Redesigning a minibinder against a Mut7-C RNAse domain-containing protein

Target, a Mut7-C RNAse domain-containing protein from Cloacimonadota bacterium: MAENRKKFLLDENLAKLAKWLRMLGYDVAIYRSINNEKKISLCNKERRVYLTRSNKIAKRKEIFSRMLIRTEKYDEQLLEMSHLLEFNNKMLSSRCLVCNDKLQKIQVEKIKDLIPKYVTDNFSDFKICRKCGKIFWNGSHYAAMKSKLKNLLTT
Starting binder, a 64-residue minibinder: MSDEEVKEIEEALRKLMKGEIGAKELREAIKKLASSSSPEALSFYDWASFIIDMFSDDDDDRRR

Co-folded model of the target and the binder:
């Protein structure tokens, strides 16, 4: 079954939603330094679903796939768009929540001086974003995010 | 950073993620890490701030 195949483009005011969608493993673009016409062009070229809180943008028929996000809180937004989403354990935490790039596994010996000893001593499965350098691990935050997403998206 | 300090912040983050405490107190508790000369403390500050941002509805006070 093809899962997490949809790609998204989000406006900057949906940055928190974008992080949660990336946690699910979705490719989510935010283009910060370009005008709306360029964003629409890239959205269509890259076959993304454009998520926006702007009624004006949501009415633009030249956007091939678009959805107005009406709610303001990220968890309500996830529910509002849940028909587009699937929970998939294999895709969880596969993307940098900041950069959208795919994360790469990294040995703790290479990063032990960059994070507290308590973390390297008590957790495993370290990953790094090569674009921004941010390090991720499966701590309590991962378990909490996974539980929240699972509860929101499964029946 | 001491093991106890990291452990306390991690526990507070867990409570924040469950909605048991607010973000303002926790942001102030980690604020000193942002001025540290230690790479590990700065990296942990970035990580903690990121987690706080993902779960907090009250972080908008800084956006004013």
């Amino acid at each position: 079954m093809a899962e997490n195949r949809k790609k998204f483009l989000l406006d900057e005011n949906l940055a928190k939603l974008a992080k949660w969608l990336r946690m699910l493993g979705y490719d989510v673009a935010i283009y910060r330094s370009i005008n709306n016409e360029k964003k629409i062009s890239l959205c269509n070229k890259e076959r993304r679903v454009y998520l926006t809180r702007s009624n004006k943008i949501a009415k633009r028929k030249e956007i091939f796939s678009r959805m107005l996000i009406r709610t303001e809180k990220y968890d309500e937004q996830l529910l509002e768009m849940s028909h587009l989403l699937e929970f998939n354990n294999k895709m969880l935490s596969s993307r940098c929540l900041v950069c959208n790039d795919k994360l790469q596994k990294i040995q703790v010996e290479k990063i032990k001086d960059l994070i507290p000893k308590y973390v390297t001593d008590n957790f495993s499965d370290f990953k790094i974003c090569r674009k921004c350098g941010k390090i991720f691990w499966n701590g309590s935050h991962y378990a909490a995010m996974k539980s929240k997403l699972k509860n929101l998206l499964t029946t | 950073m001491s093991d106890e300090e990291v452990k306390e912040i991690e526990e507070a983050l867990r409570k924040l993620m469950k909605g048991e405490i607010g973000a303002k107190e926790l942001r102030e508790a980690i604020k000193k890490l942002a001025s540290s000369s230690s790479p590990e403390a700065l990296s942990f500050y970035d990580w903690a701030s990121f987690i706080i941002d993902m779960f907090s509805d009250d972080d908008d006070d800084r956006r004013r």

The binder met the target mainly through its first and third helices. On helix 1, D3, V6 and K7 lay against the target's Y118, E10 hydrogen-bonded to S140, and M17 covered S140, H141 and A144. On helix 3, E40 and F44 sat over the target's I115 and P116, while the side chain of S43 hydrogen-bonded to the backbone of L114. Farther along, W47 and I51 met H141, and F50, M54 and F55 gathered around K19, W20, L97, V98, A144, M145 and K148. The target surface is thus largely greasy and aromatic, with lysines at its edges and a polar serine in the middle. Everything reported here, structures and binding effects alike, comes from computation, not from an experiment.

The first variant was V6M/D57L. In the starting design, V6 on helix 1 contacted the target's P116 and Y118, while D57, in the loop after helix 3, only grazed K73 and Y74. The double mutant was predicted to bind the target less avidly than the template, so the template stayed as it was. M6 kept Y118 but lost P116, whereas L57 gained contact with Y74 and a backbone hydrogen bond to K73. The lost proline contact may have mattered, but the two mutations were not separated.

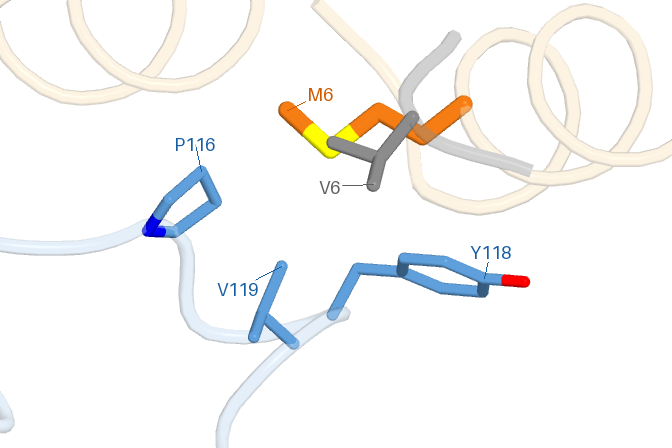
V6M, with the old side chain in gray, the new one in orange and the target's P116, Y118 and V119 in blue. Only one of the repeated predictions is pictured each time, with dashes for its possible hydrogen bonds; the discussion ignores those that don't recur across predictions.

The next variant, M54Y, changed a helix 3 residue whose side chain lay against the target's K19, W20 and L97 and whose backbone hydrogen-bonded to W20. It was classed as affinity-reducing by prediction, and strongly so; the template was kept. The model could no longer place the binder reliably, so there are no new contacts to read. A plausible reason is that tyrosine's rigid ring does not fit where the flexible methionine did.

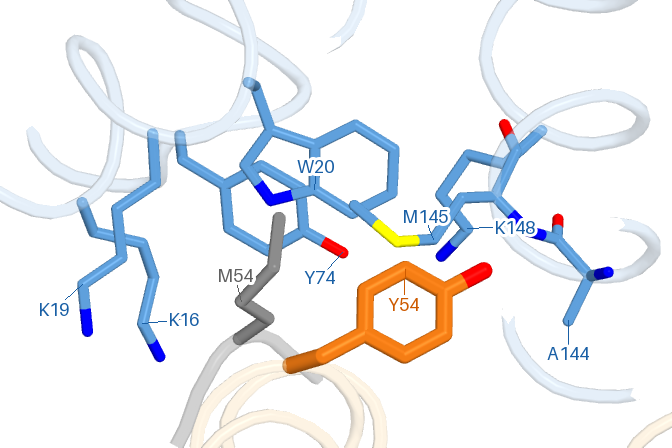
M54Y, with the target's K16, K19, W20, Y74, A144, M145 and K148.

P39E/E40A altered the start of helix 3, where P39 came only marginally near the target's L114 and E40 lay against I115. In terms of predicted binding, this pair was a step backward from the template and was not carried forward. A40 still reached I115, while E39 made no lasting contact. Those small changes do not explain the loss, though a new charge near a greasy stretch of the target may not have helped.

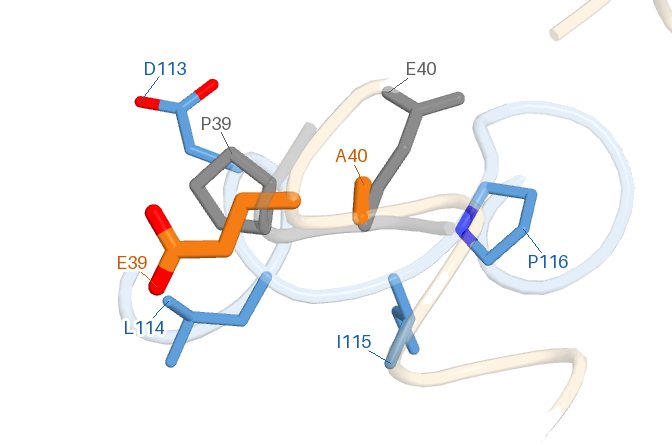
E40A and P39E, with the target's D113, L114, I115 and P116.

R14E reversed the charge at a helix 1 position where the arginine had only brushed the target's S140. Against the target, the mutation made for a better binder by prediction, and E14 became part of the template. The glutamate now sat firmly against S140. The likely reason is that a shorter polar side chain suits the space beside this small polar serine better than a long arginine.

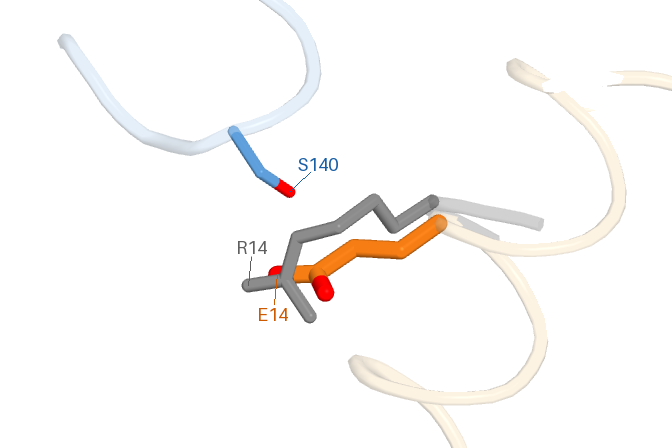
R14E beside the target's S140.

M17Y/L26A paired a contact residue with a distant one: M17 on helix 1 covered the target's S140, H141 and A144, while L26 on helix 2 did not touch the target. In this variant the interaction with the target was predicted to be strengthened, and both mutations were carried forward. Y17 covered the same three residues, A26 still touched nothing, and two contacts elsewhere, M1 with P116 and F44 with V119, disappeared. The contacts therefore do not show where the gain came from, nor which mutation supplied it.

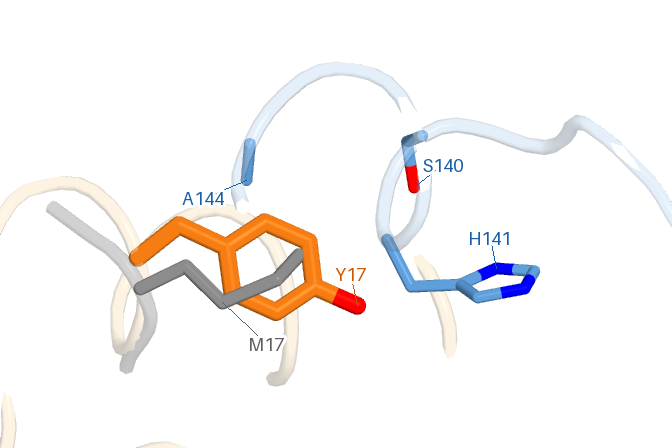
M17Y, with the target's S140, H141 and A144.

E10L/Y17M/R64Q was built on that new template. E10 hydrogen-bonded to the target's S140, Y17 covered S140, H141 and A144, and R64, at the loop end, made no stable contact. The triple mutant was predicted to bind less avidly than the template, which was retained. L10 turned to Y118 and F123, giving up the bond to S140, and M17 kept its predecessor's contacts. The lost hydrogen bond is one possible cause, but the return to methionine at 17 is another.

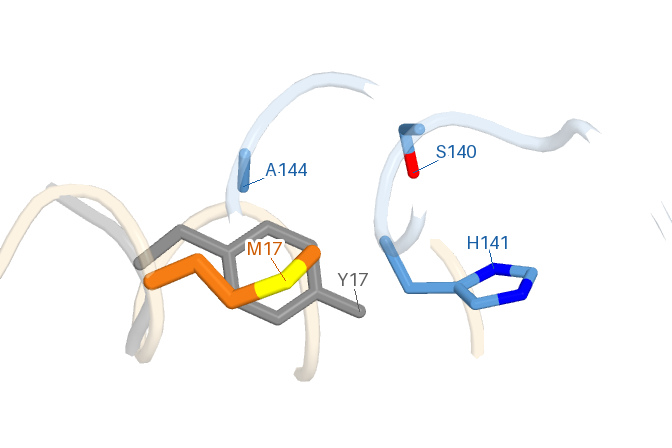
Y17M, with the target's S140, H141 and A144.

E10L/E40I/F50L again replaced the glutamate bonded to S140, along with two helix 3 residues: E40, now against the target's P116, and F50, against K19, L97 and V98. The variant was classed as affinity-enhancing by prediction, and all three mutations entered the template. L10 met Y118 and F123, I40 spread over D113, L114, I115 and P116, and L50 kept its contacts while adding F136. E14 now hydrogen-bonded to S140, and D46 formed a salt bridge with K134. The likely reason is that greasy side chains suit these largely greasy patches, though no single mutation can claim the gain.

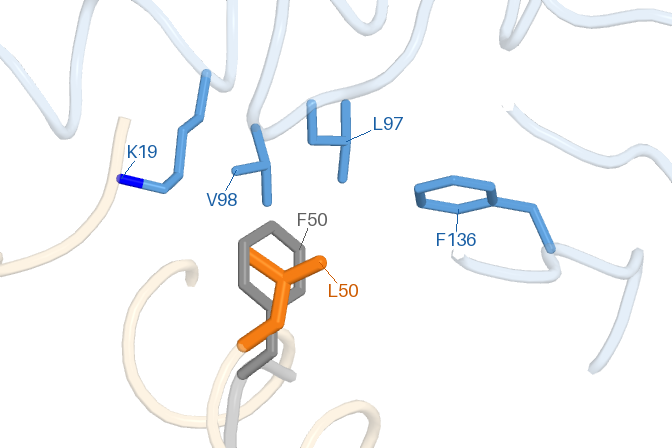
F50L, with the target's K19, L97, V98 and F136.

L10D/D46L/R64M tested three of the template's residues: L10 against Y118 and F123, D46 in its salt bridge with K134, and R64 skimming R32. In terms of predicted binding, the result was neither a gain nor a loss, and the template stood. D10 hydrogen-bonded to S140 while E14 lost its own bond there, and L46 and M64 touched nothing steadily. S43's bond to L114 and L50's contact with F136 also went, while I51 gained M145. One hydrogen bond to S140 seems to have replaced another, which may have offset part of the losses.

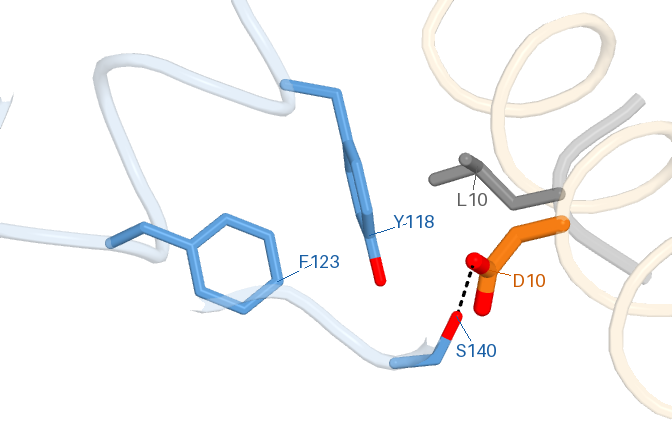
L10D, with the target's Y118, F123 and S140.

E14M/M54S/R64M removed the glutamate hydrogen-bonded to S140, the methionine beside K19, W20 and L97, and the arginine near R32. Against the target, it made for a much worse binder by prediction, and the template was kept. Once more the model gave no dependable placement, so no new contacts can be described. Losing the greasy side chain at 54 is a reasonable suspect, since serine is small and polar, but the variant does not isolate it.

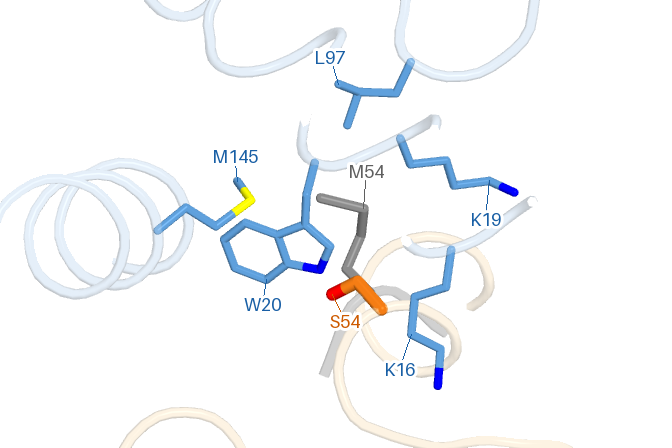
M54S, laid onto the earlier design's pose, with the target's K16, K19, W20, L97 and M145.

R64Q was tried alone, replacing the loop arginine that came near the target's R32. The interaction with the target was predicted to be preserved, and the template did not change. Q64 made no stable contact, and D61 drifted off K16. The arginine's weak contact, between two like charges, probably contributed little.

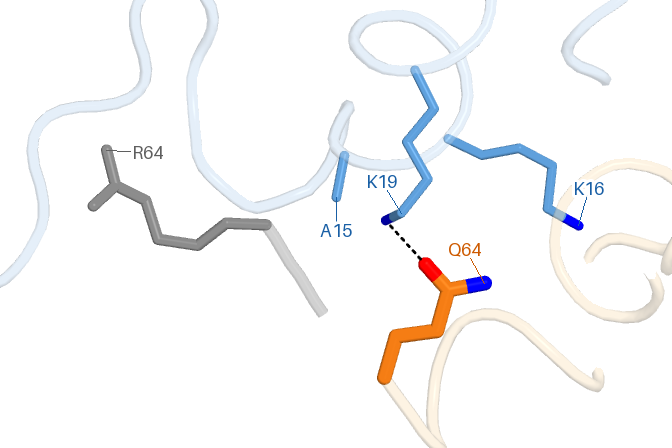
R64Q, with the old binder laid onto the new pose and the target's A15, K16 and K19.

E14D/S56T kept the chemistry similar at two sites: E14, bonded to the target's S140, and S56, whose backbone hydrogen-bonded to K16. The double mutant was predicted to bind just as the template does, and it was not adopted. D14 and T56 both kept their hydrogen bonds; D59 gained a salt bridge with K73 as D61 lost K16. The retained acid and the retained backbone bond fit the unchanged result.

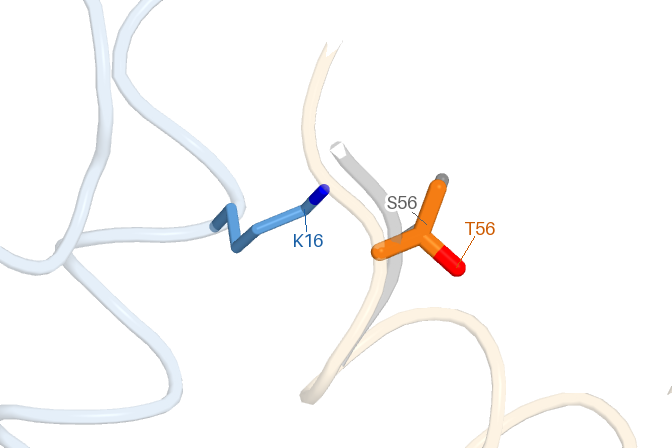
S56T beside the target's K16.

D61F replaced a loop aspartate lying against the target's K16. It was classed as affinity-neutral by prediction, so the template remained. F61 held no steady contact, which suggests that the aspartate's link to this lysine was worth little, despite their opposite charges.

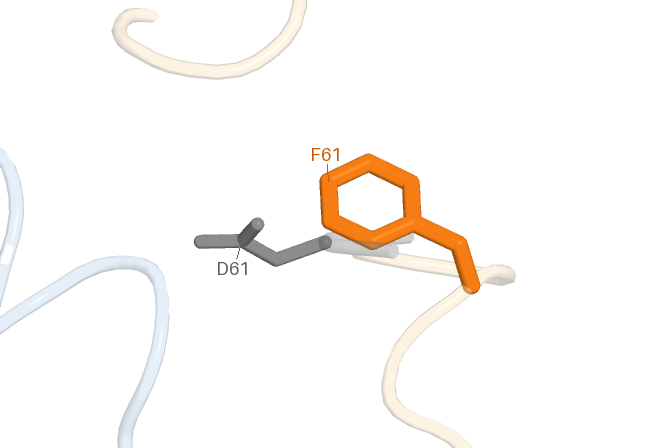
D61F, with the old binder laid onto the new pose and no target residue close enough to be drawn.

F44Y added a hydroxyl to a helix 3 ring resting on the target's P116. In terms of predicted binding, it was neither an improvement nor a setback, and F44 stayed. Y44 kept the contact with P116, as expected if the aromatic ring does most of the work.

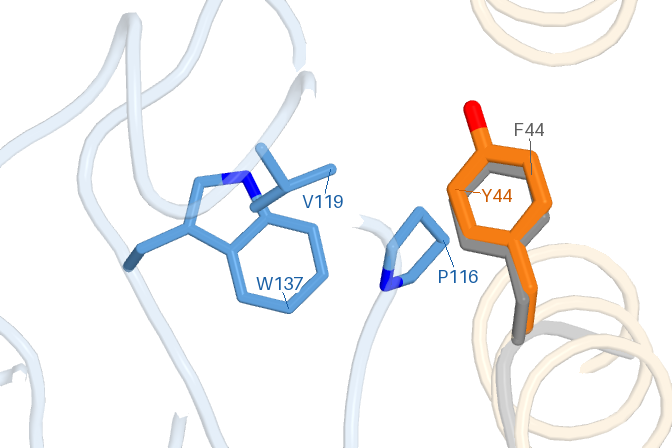
F44Y, with the target's P116, V119 and W137.

Y17E/D46A/D53W changed the tyrosine over S140, H141 and A144, the aspartate paired with K134, and D53, whose backbone hydrogen-bonded to K16. Against the target, this made for an unchanged binder by prediction, and none of the three was kept. E17 held the same residues and added a hydrogen bond to S140, A46 lost the salt bridge, and W53 spread over A15, K16 and K19 with its backbone bond intact. F44 gained W137, but E14, S43 and L50 each lost a contact. New contacts may simply have balanced lost ones.

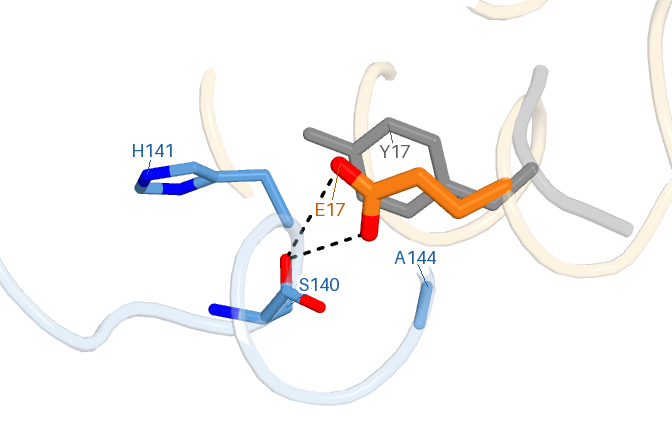
Y17E, with the target's S140, H141 and A144.

E14N/Y17F took the charge from the residue bonded to S140 and the hydroxyl from the ring over S140, H141 and A144. The interaction with the target was predicted to be preserved, and the template was retained. N14 kept the hydrogen bond and F17 kept all three contacts, though L50 left F136. Polarity at 14 and a ring at 17 seem to have been enough here.

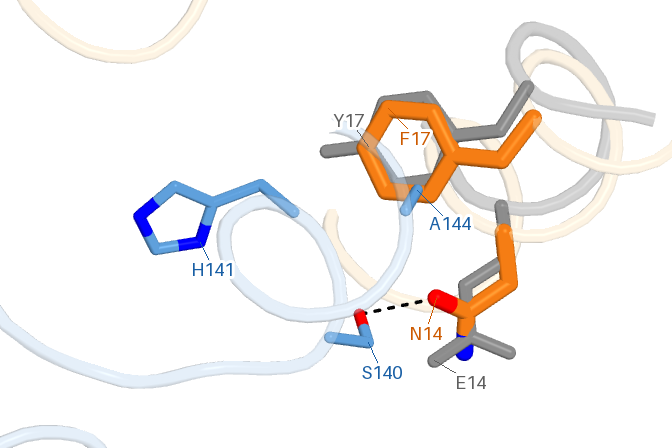
Y17F and E14N, with the target's S140, H141 and A144.

Y17F/D46R repeated the phenylalanine and reversed the charge facing K134. The variant was predicted to bind as the template does, and neither mutation was adopted. F17 again covered S140, H141 and A144, while R46 only skirted K134, as expected between two positive charges. E14's bond to S140, L50's contact with F136 and D61's with K16 were also lost. The contacts do not explain why so many losses cost nothing.

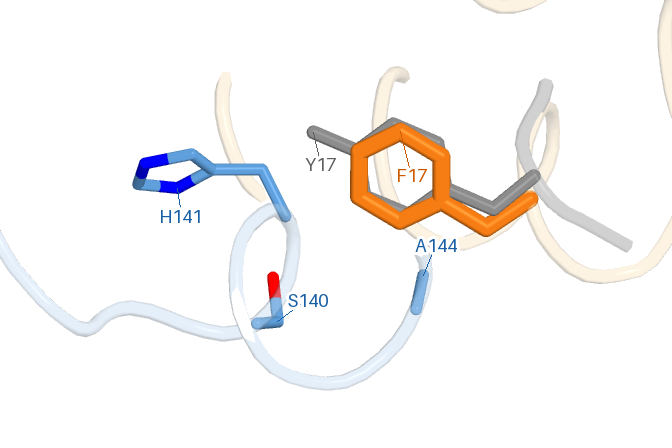
Y17F, with the target's S140, H141 and A144.

D53S/R63D affected the residue whose backbone bonded to K16 and a loop arginine that touched nothing. It was classed as affinity-neutral by prediction, leaving the template in place. S53 came only loosely near K16 and K19, its backbone bond gone; D63 remained free, and D61 lost K16. The contacts at this lysine appear to have been dispensable.

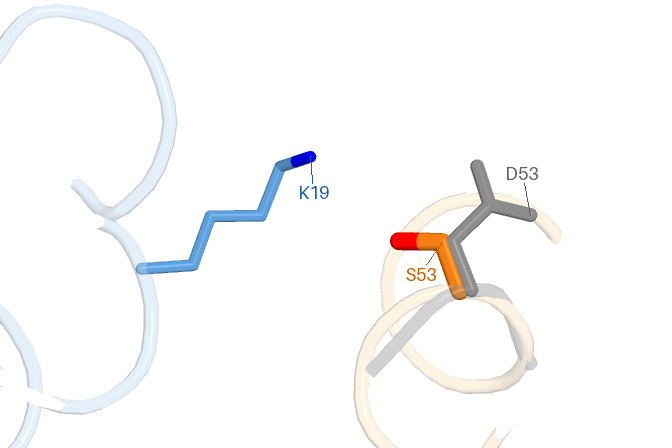
D53S beside the target's K19.

S38D/I40A/S43A trimmed helix 3 where I40 covered D113, L114, I115 and P116 and S43 bonded to the backbone of L114; S38, in the loop before it, touched nothing. In terms of predicted binding, it was neither a gain nor a loss, and the template held. A40 kept only I115, A43 was left with slight contact to L114 and I115, and D38 stayed clear. D61 lost K16, but F44 picked up V119 and W137, which may have compensated.

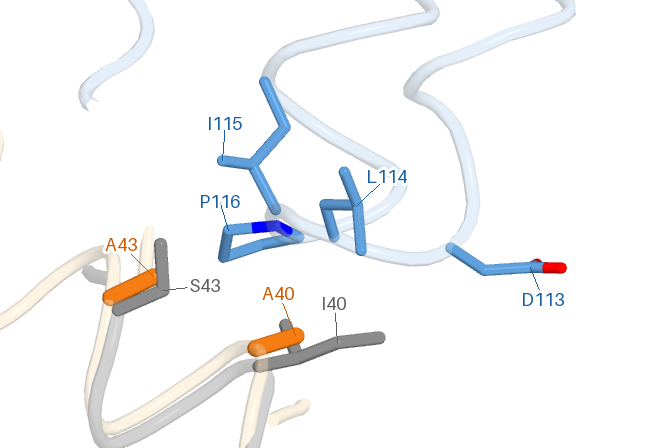
I40A and S43A, with the target's D113, L114, I115 and P116.

K7L/R64D exchanged a helix 1 lysine lying against Y118 and the loop arginine near R32. Against the target, this too made for an unchanged binder by prediction, and the template was not altered. L7 still lay on Y118, and D64 made no steady contact. A greasy side chain seems to serve beside this tyrosine as well as the lysine did.

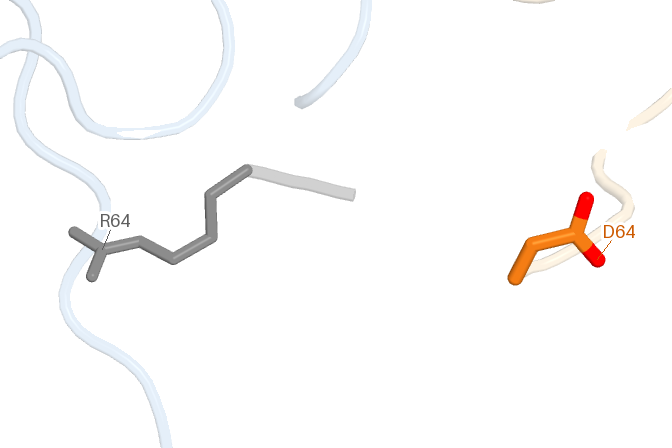
R64D, with the old binder laid onto the new pose and no target residue close enough to be drawn.

The best design overall was therefore the template formed by E10L/E40I/F50L on top of R14E and M17Y/L26A. It was predicted to be far better than the starting design.

Final binder: MSDEEVKEILEALEKLYKGEIGAKEAREAIKKLASSSSPIALSFYDWASLIIDMFSDDDDDRRR

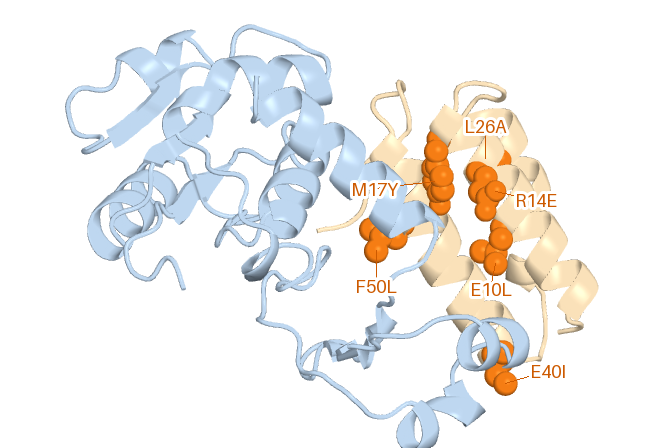
The whole final complex, with the target in pale blue, the binder in pale orange and the side chains that differ from the start as orange spheres.

The predictions favor a binder that lays greasy and aromatic side chains along this surface and sets a polar one beside S140. Position 54 was the most sensitive: methionine, against K19, W20 and L97, should be kept, since tyrosine alone was predicted to be very damaging and serine appeared in another variant that failed badly. Position 14 wants a compact polar side chain near S140; glutamate improved on arginine, and aspartate and asparagine served in neutral pairs. Position 17 tolerated tyrosine, phenylalanine and even glutamate, whereas methionine looks less favorable, though it was never tested alone.

Leucine at 10 and 50 and isoleucine at 40 arrived together in a better design, so their separate worth is unknown. Aspartate at 10 and alanine at 40 were each tolerated later, in neutral combinations. W47, I51 and F55 supply much of the remaining contact with W20, W137, H141, A144, M145 and K148, but they were never varied, so their importance is only presumed. F44 needs its ring, as far as the one conservative change can show.

Polar contacts at the edges earned little. The salt bridge from D46 to K134 could be lost, at least in combination, and changes at D61 and R64 were neutral on their own. What to avoid is disturbing M54, and, more tentatively, the V6M/D57L and P39E/E40A pairs, whose harmful members were never identified.